A methionine on a surface loop, next to an isoleucine, is the most distinctive residue of this site on the target, a DUF2513 domain-containing protein. The site continues across neighbouring strands to a loop with two acidic residues.

Target sequence: MKRNWDVIRKILLKVEALPTEDSSLNSSDMNSEGIDSETGAYHMRLLIEAGMVKGVCNNAIMGPAICNAKSLTWSGHEFLDGIKRETVWNKVKETAREKGLDLSIDVIKAAAKAIVSQLLS

Starting design, a 91-residue minibinder: SLPQRIVIAIYRKLYTHYMQRINQHILNIESYEERLAKALAEGGKDKKLIKRLKRKIKYNKIMLKINQKMLAIVTKIYMKIMAYLIKKANQ

Computed backbone of the complex, before any changes:
Amino acid sequence: MKRNWDVIRKILLKVEALPTEDSSLNSSDMNSEGIDSETGAYHMRLLIEAGMVKGVCNNAIMGPAICNAKSLTWSGHEFLDGIKRETVWNKVKETAREKGLDLSIDVIKAAAKAIVSQLLS
Amino acid sequence: SLPQRIVIAIYRKLYTHYMQRINQHILNIESYEERLAKALAEGGKDKKLIKRLKRKIKYNKIMLKINQKMLAIVTKIYMKIMAYLIKKANQ
């Protein structure tokens, strides 16, 4: 399965919006965004492995993995804050496409920084 | 077959239910243990907080074990029913 950065951004937004410290986002809750449980679990596991999200994943005997995300780490917040606004996120994706670059954490961070710098100048 | 599909559907729902609860209790334990370690490192002066955190950890550890046992029981029952249905289908 290929990384979908729109799904990654949506997971980060939903985890940030969790109401209490005892709540968590489970991978099937992404169904409300039109994202199937397999895709939700795949991306949630990647975010946990990348150290952006605190959570746990368990492989299922049958069906997709079952993951729960509790909170964003410091790095998760910093990454999300750079692309939280949809207008900035759309410009990041457009900039990468125009330059022939595949999206990655480093490409997204660099593009977001450039967009902010342009706005402040 | 229809009986097999029904048993699979029921098991998937039960498995998802217990695994989500297991994940939540694991996350709660980790959070409360982290807070307890911080409170003790700060001198252990807030004895009311420490007692509450220890109680929450104990509760979540008990609930974790219960849900793990329930998942094991449900899985054993599922395997027995499926083995029977597969054997009958091959006769």
């Amino acid at each position: 399965m290929k990384r979908n950065w729109d799904v990654i951004r949506k997971i980060l937004l939903k985890v940030e919006a969790l109401p209490t410290e005892d709540s968590s986002l489970n991978s099937s809750d992404m169904n409300s965004e039109g994202i199937d449980s397999e895709t939700g679990a795949y991306h949630m596991r990647l975010l946990i492995e990348a150290g952006m999200v605190k959570g746990v994943c368990n492989n299922a005997i049958m069906g997709p993995a079952i993951c729960n995300a509790k909170s964003l780490t410091w790095s998760g917040h910093e990454f999300l804050d750079g692309i939280k606004r949809e207008t900035v996120w759309n410009k990041v994706k457009e900039t990468a496409r125009e330059k022939g670059l595949d999206l990655s954490i480093d490409v997204i961070k660099a593009a977001a920084k450039a967009i902010v710098s342009q706005l402040l100048s | 077959s229809l009986p097999q599909r029904i048993v699979i559907a029921i098991y998937r729902k039960l498995y998802t239910h217990y695994m989500q609860r297991i994940n939540q209790h694991i996350l709660n334990i980790e959070s409360y243990e982290e807070r307890l370690a911080k409170a003790l490192a700060e001198g252990g002066k807030d004895k009311k907080l420490i007692k509450r955190l220890k109680r929450k950890i104990k509760y979540n550890k008990i609930m974790l074990k219960i849900n793990q046992k329930m998942l094991a029981i449900v899985t054993k029952i599922y395997m027995k029913i499926m083995a029977y249905l597969i054997k009958k289908a091959n006769q």

The binder meets the site mainly with its first helix. Each variant is built from, and compared with, the best design so far, called the reference. All structures and outcomes here are computational predictions, with nothing measured at the bench.

## Variant 1: M19G, Q20S

With M19G and Q20S together, predicted affinity is higher. Glycine gives up most of the methionine's packing against target N58 and I66, and binder R12 loses contact with target M62. Serine keeps the hydrogen bond to target N26 and adds one to N68. That makes serine the likelier source of the gain, though the changes are not separated. Both carry forward.

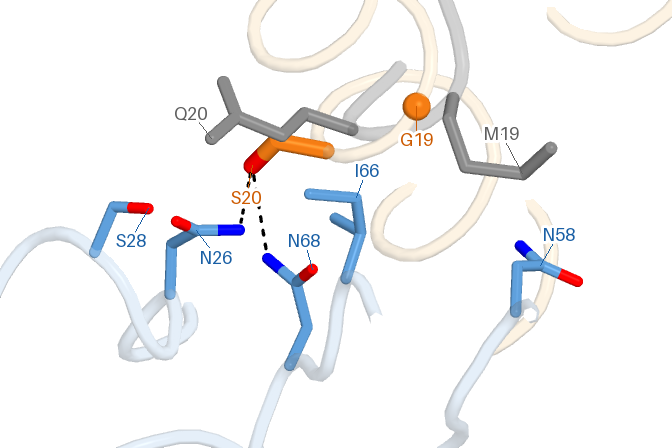
Q20S and M19G near target N26, N58, I66 and N68, with old side chains gray, new ones orange and target residues blue. Only one of the repeated predictions is pictured each time, with dashes for its possible hydrogen bonds; only those that persist from model to model count as bonds in the text.

## Variant 2: I8T, G19M, Y32K

The combination of I8T, G19M and Y32K outperforms the reference in silico. Methionine again rests on target N58 and I66. Where tyrosine hydrogen-bonded to target D22, lysine forms salt bridges with both E21 and D22, a natural match for an acidic loop. Binder N28 also picks up target D22 and K70. Against that, T8 largely lets go of target M62, and binder T16 leaves target I66. All three changes are kept, with the credit shared.

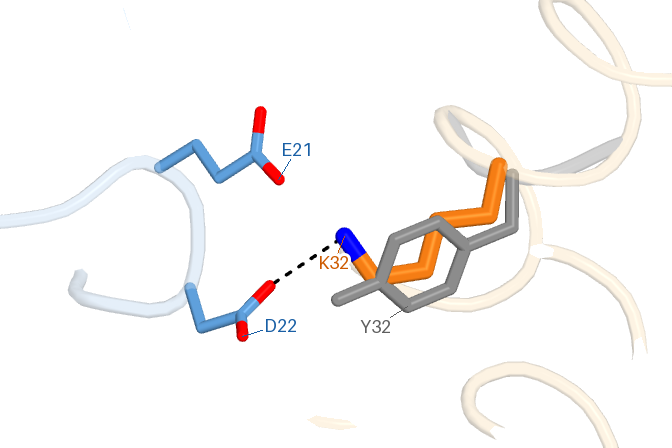
Y32K beside target E21 and D22.

## Variant 3: S20H, L27H

S20H with L27H is predicted to be very harmful. In the reference, S20 hydrogen-bonds to target N26 and N68, while L27 lies across target G55, V56, N68 and K70. The variant cannot be placed reliably, so its contacts are unknown. A polar ring may be too bulky for the first spot and a poor substitute for leucine at the second.

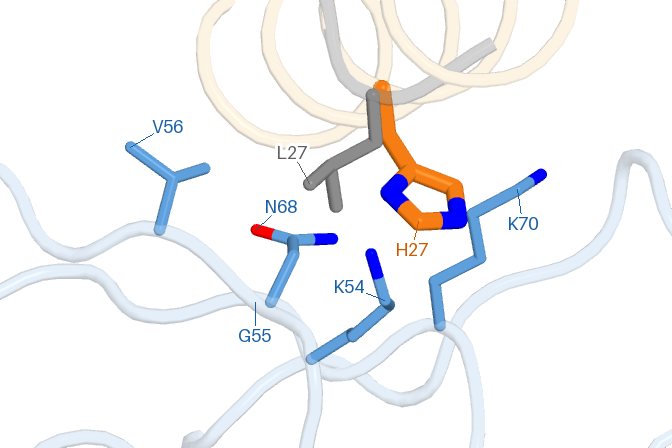
L27H laid onto the earlier design's pose, with target G55, V56, N68 and K70.

## Variant 4: L27N

L27N alone sends predicted affinity far lower. Again, no dependable bound arrangement emerges. Asparagine branches much like leucine but is polar, which suggests that the patch around target G55 and V56 needs a hydrophobic cover. Leucine stays.

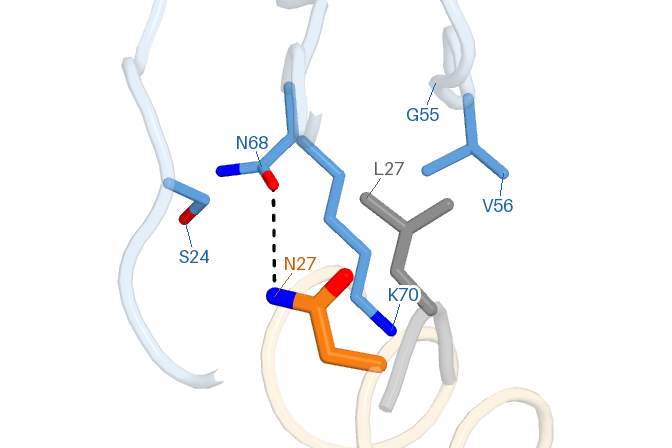
L27N among target S24, G55, V56, N68 and K70.

## Variant 5: S20L

S20L is predicted to diminish binding sharply. Leucine touches target N26 and I66 but cannot make serine's hydrogen bonds to N26 and N68. Binder N28 also loses its bond to target K70. A plausible reading is that a large greasy side chain crowds a tight, polar spot.

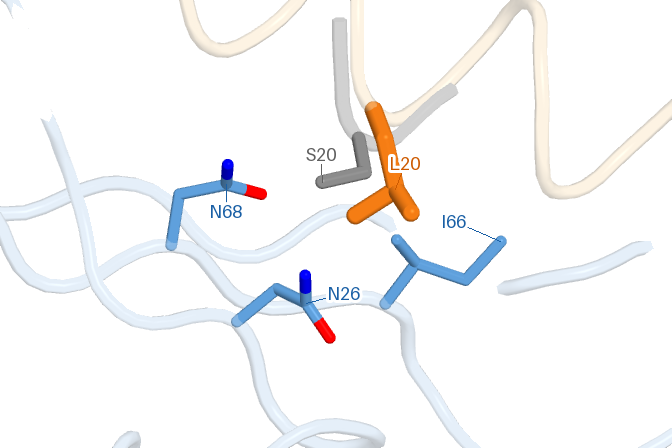
S20L with target N26, I66 and N68.

## Variant 6: M19L, N23H

The M19L and N23H pair underperforms by a wide margin in silico. Leucine keeps methionine's partners, target N58 and I66. Histidine reaches more of the target's strands than asparagine and still bonds to N58 and N68, but drops the hydrogen bond to the I66 backbone. Nearby, binder Q24 loses its bond to target S24. The ring may fit awkwardly despite its broader contact, although leucine could share the blame.

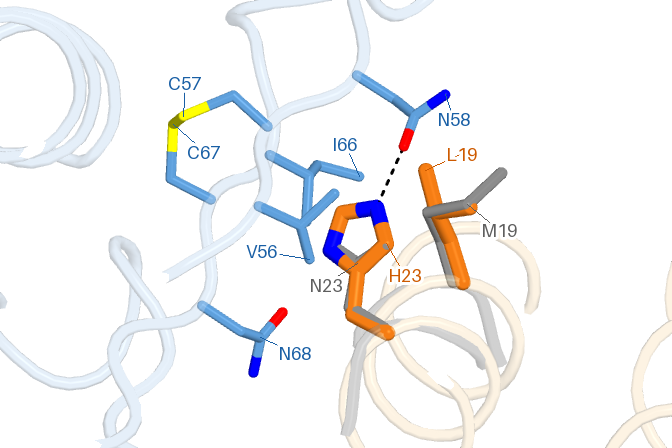
N23H and M19L against target V56, N58, I66 and N68.

## Variant 7: M19I, N23H

Pairing M19I with N23H gives lower predicted affinity than the reference. Isoleucine also packs against target N58 and I66. Histidine bonds to target N68 and the N58 backbone, again missing the I66 backbone, while binder Y11 and Y15 shift their loop contacts. Histidine is common to this variant and the previous one, so it is the natural suspect, but neither tests it alone.

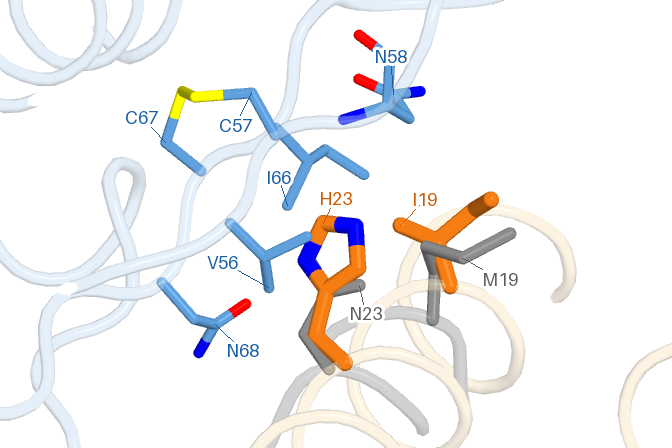
N23H and M19I against target V56, N58, I66 and N68.

## Variant 8: N23Q, E33K, R35Q

Together, N23Q, E33K and R35Q are predicted to be harmful. The longer amide at 23 holds the backbone of target I66 but loses the hydrogen bonds to N58 and N68. At 35, a salt bridge with target E21 becomes a hydrogen bond from a neutral side chain. Position 33 has no lasting target contact either way, so the other two changes are the likelier causes.

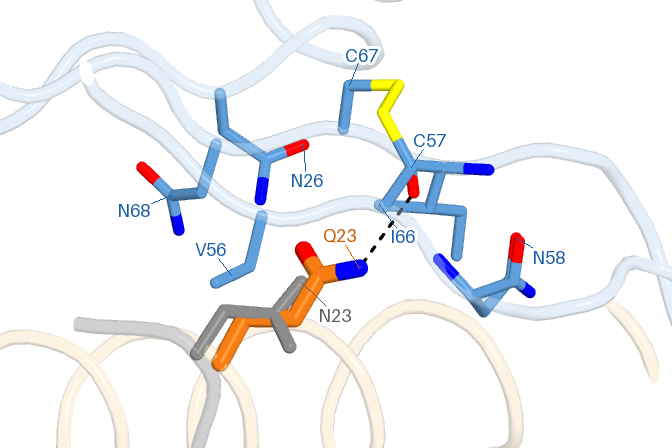
N23Q near target V56, N58, I66, C67 and N68.

## Variant 9: Q24N

Q24N is predicted to boost binding. Both amides hydrogen-bond to target S24 and the backbone of D22, so the contacts do not explain the gain. Asparagine is one methylene shorter and may make the same bonds with less flexibility to give up. This becomes the reference.

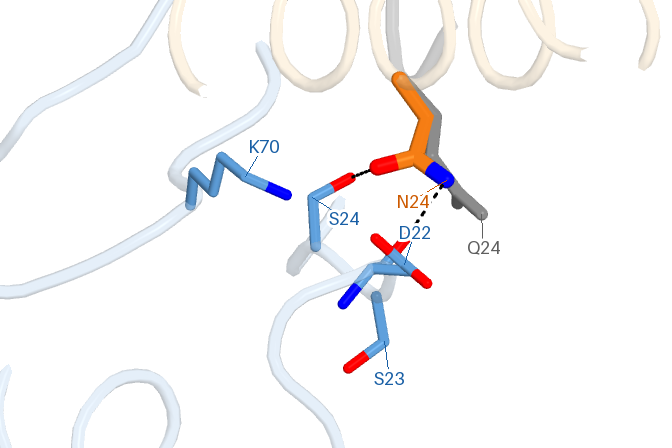
Q24N beside target D22, S23, S24 and K70.

## Variant 10: R12N, S20Q, N28W

Predicted affinity is much lower with R12N, S20Q and N28W. N12 hardly reaches target M62, and Q20 keeps target N26 but loses N68. Tryptophan stays against target D22 without asparagine's bond to K70. Binder K56, on the second helix, also loses its salt bridges to target E21 and D22. The damage cannot be assigned to one change, but it fits a dislike of larger residues at 20.

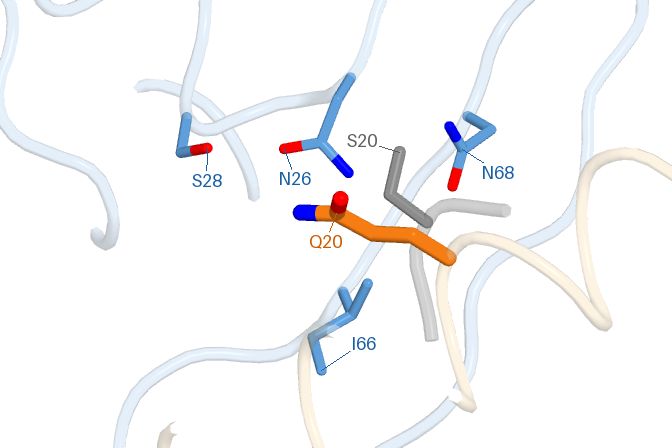
S20Q with target N26, S28, I66 and N68.

## Variant 11: Y11M, N23L, S31D

Y11M, N23L and S31D are predicted to be helpful as a set. Leucine trades asparagine's hydrogen bonds for packing against target V56, I66, C67 and N68. This surface is substantially nonpolar, which may explain why leucine is accommodated better than histidine or glutamine.

M11 mostly withdraws from target M62, which binder Y15 now contacts. D31 packs against target K70 but sits near the like-charged E21, and binder K32 comes close to target K70, so not every new interaction looks favorable. All three changes enter the reference.

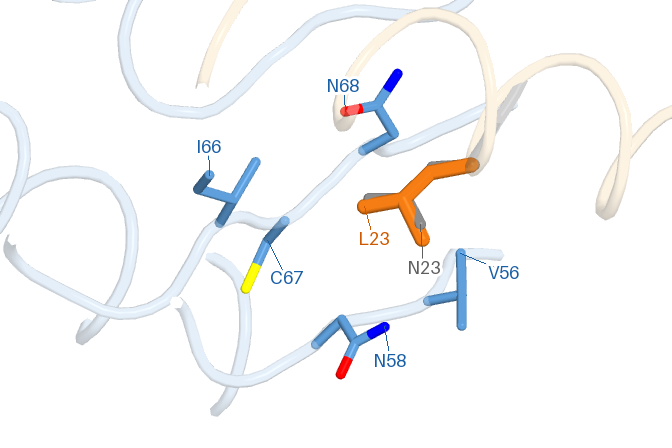
N23L against target V56, N58, I66, C67 and N68.

## Variant 12: Y15M, R35K

Y15M plus R35K underperforms in silico. Tyrosine lies against target A60, I61, M62 and I66 and hydrogen-bonds to the I61 backbone, whereas methionine finds no stable contact. Binder R12 also comes off target M62. Since lysine preserves the salt bridge to target E21, losing the tyrosine is the more probable cause.

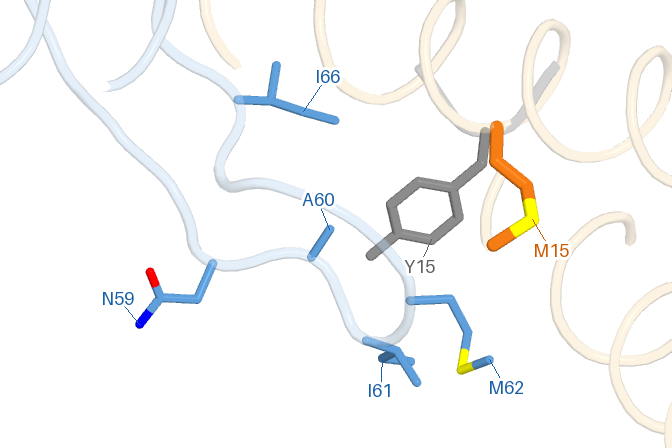
Y15M by target A60, I61, M62 and I66.

## Variant 13: R12G, S20A, T75M

Combining R12G, S20A and T75M is predicted to diminish binding. Glycine loses target M62, position 75 on the second helix loses target I61, and binder Y15 no longer packs against target A60, I61 or M62. Alanine gives up the serine side chain's bonds to target N26 and N68. The losses cluster on the methionine loop, suggesting a loosened grip there.

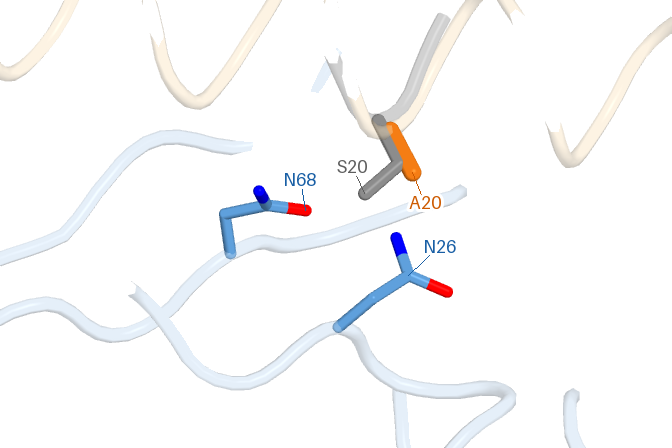
S20A with target N26 and N68.

## Variant 14: M79V

M79V is predicted to be harmless, with about the same result as the reference. This second-helix methionine only grazes target I61, and valine makes no persistent contact, so there seems little to lose. The reference keeps M79.

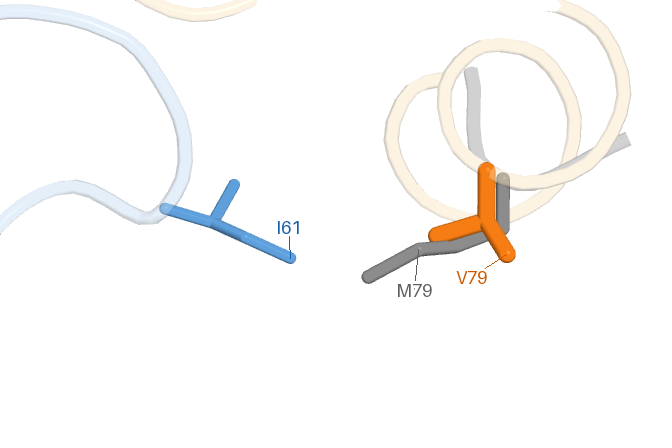
M79V near target I61.

## Variant 15: N28S

N28S lowers predicted affinity. Asparagine links the backbone of target D22 with K70 through hydrogen bonds, while serine scarcely reaches D22. Binder N24 also loses its bond to the backbone of target S24, and binder K32 its salt bridge to target E21. Serine appears too short to support this polar network.

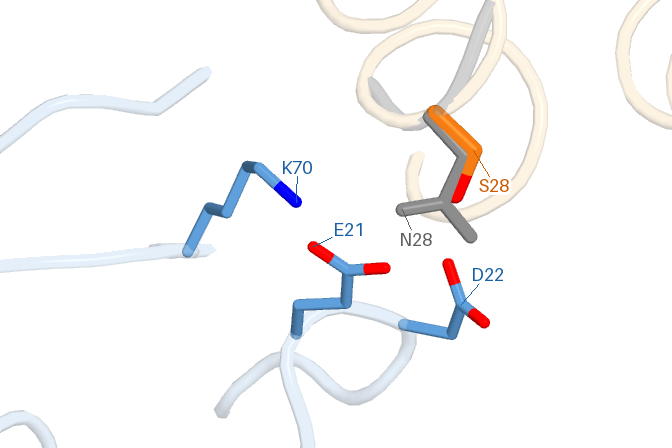
N28S beside target E21, D22 and K70.

## Variant 16: S20A

On its own, S20A leaves predicted affinity essentially unchanged. Alanine still sits against target N26 and keeps the backbone hydrogen bond to N68. Small size therefore seems to matter more than the hydroxyl, and the drop in variant 13 probably owes more to R12G, T75M or both. Serine is retained.

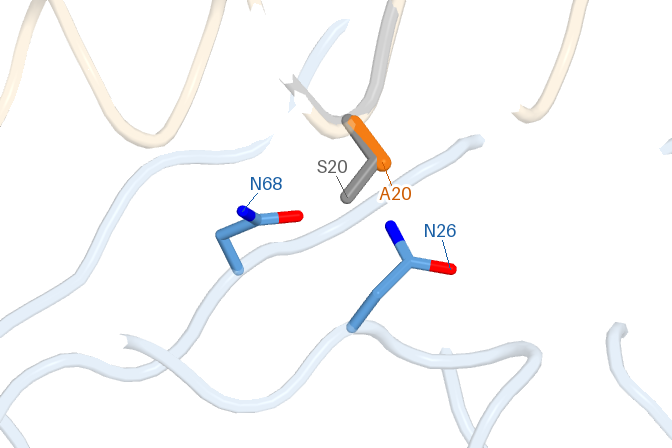
S20A next to target N26 and N68.

## Variant 17: Y15F, S20Y, R35H

The variant with Y15F, S20Y and R35H heavily underperforms in silico. It has no trustworthy placement, so any explanation rests on the reference's contacts. Phenylalanine lacks a hydroxyl to offer the backbone of target I61, and mostly neutral histidine is a weaker partner than arginine for target E21. Tyrosine at 20 is the leading suspect, given how other large residues fare there.

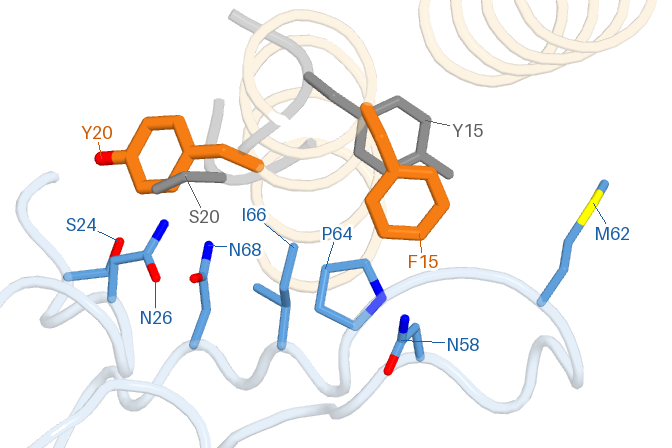
Y15F and S20Y with target N26, N58, M62, I66 and N68.

## The resulting design

Variant 11 is the best overall, with far higher predicted affinity than the start. It carries I8T, Y11M, Q20S, N23L, Q24N, S31D and Y32K.

Final sequence: SLPQRIVTAIMRKLYTHYMSRILNHILNIEDKEERLAKALAEGGKDKKLIKRLKRKIKYNKIMLKINQKMLAIVTKIYMKIMAYLIKKANQ

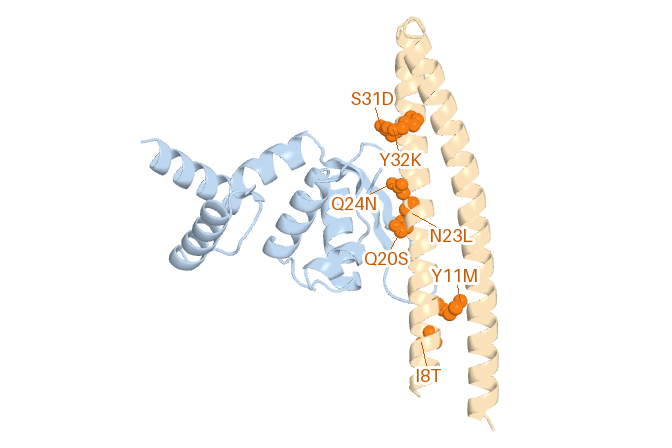
The whole final complex, with the target pale blue, the binder pale orange and side chains that differ from the start as orange spheres.

## What this target wants

The predictions favor a helix that lays a hydrophobic stripe, here M19, L23 and L27, along the target's strands around V56 and I66. The evidence is strongest for leucine at 27. Beside that stripe, binder position 20 does best with serine or alanine facing target N26 and N68.

At one end, the predictions favor tyrosine at 15, supported by R12 and T75, against the target's I61 and M62 loop. At the other, they favor asparagines at 24 and 28 for hydrogen bonding, with positive side chains (binder K32, R35, R52 and K56) around target E21 and D22.

The clearest things to avoid in these models are bulk at 20, a polar residue at 27 and shortening 28 to serine. Histidine or glutamine at 23 and replacing the tyrosine at 15 also look unfavorable, though each appears only alongside other changes.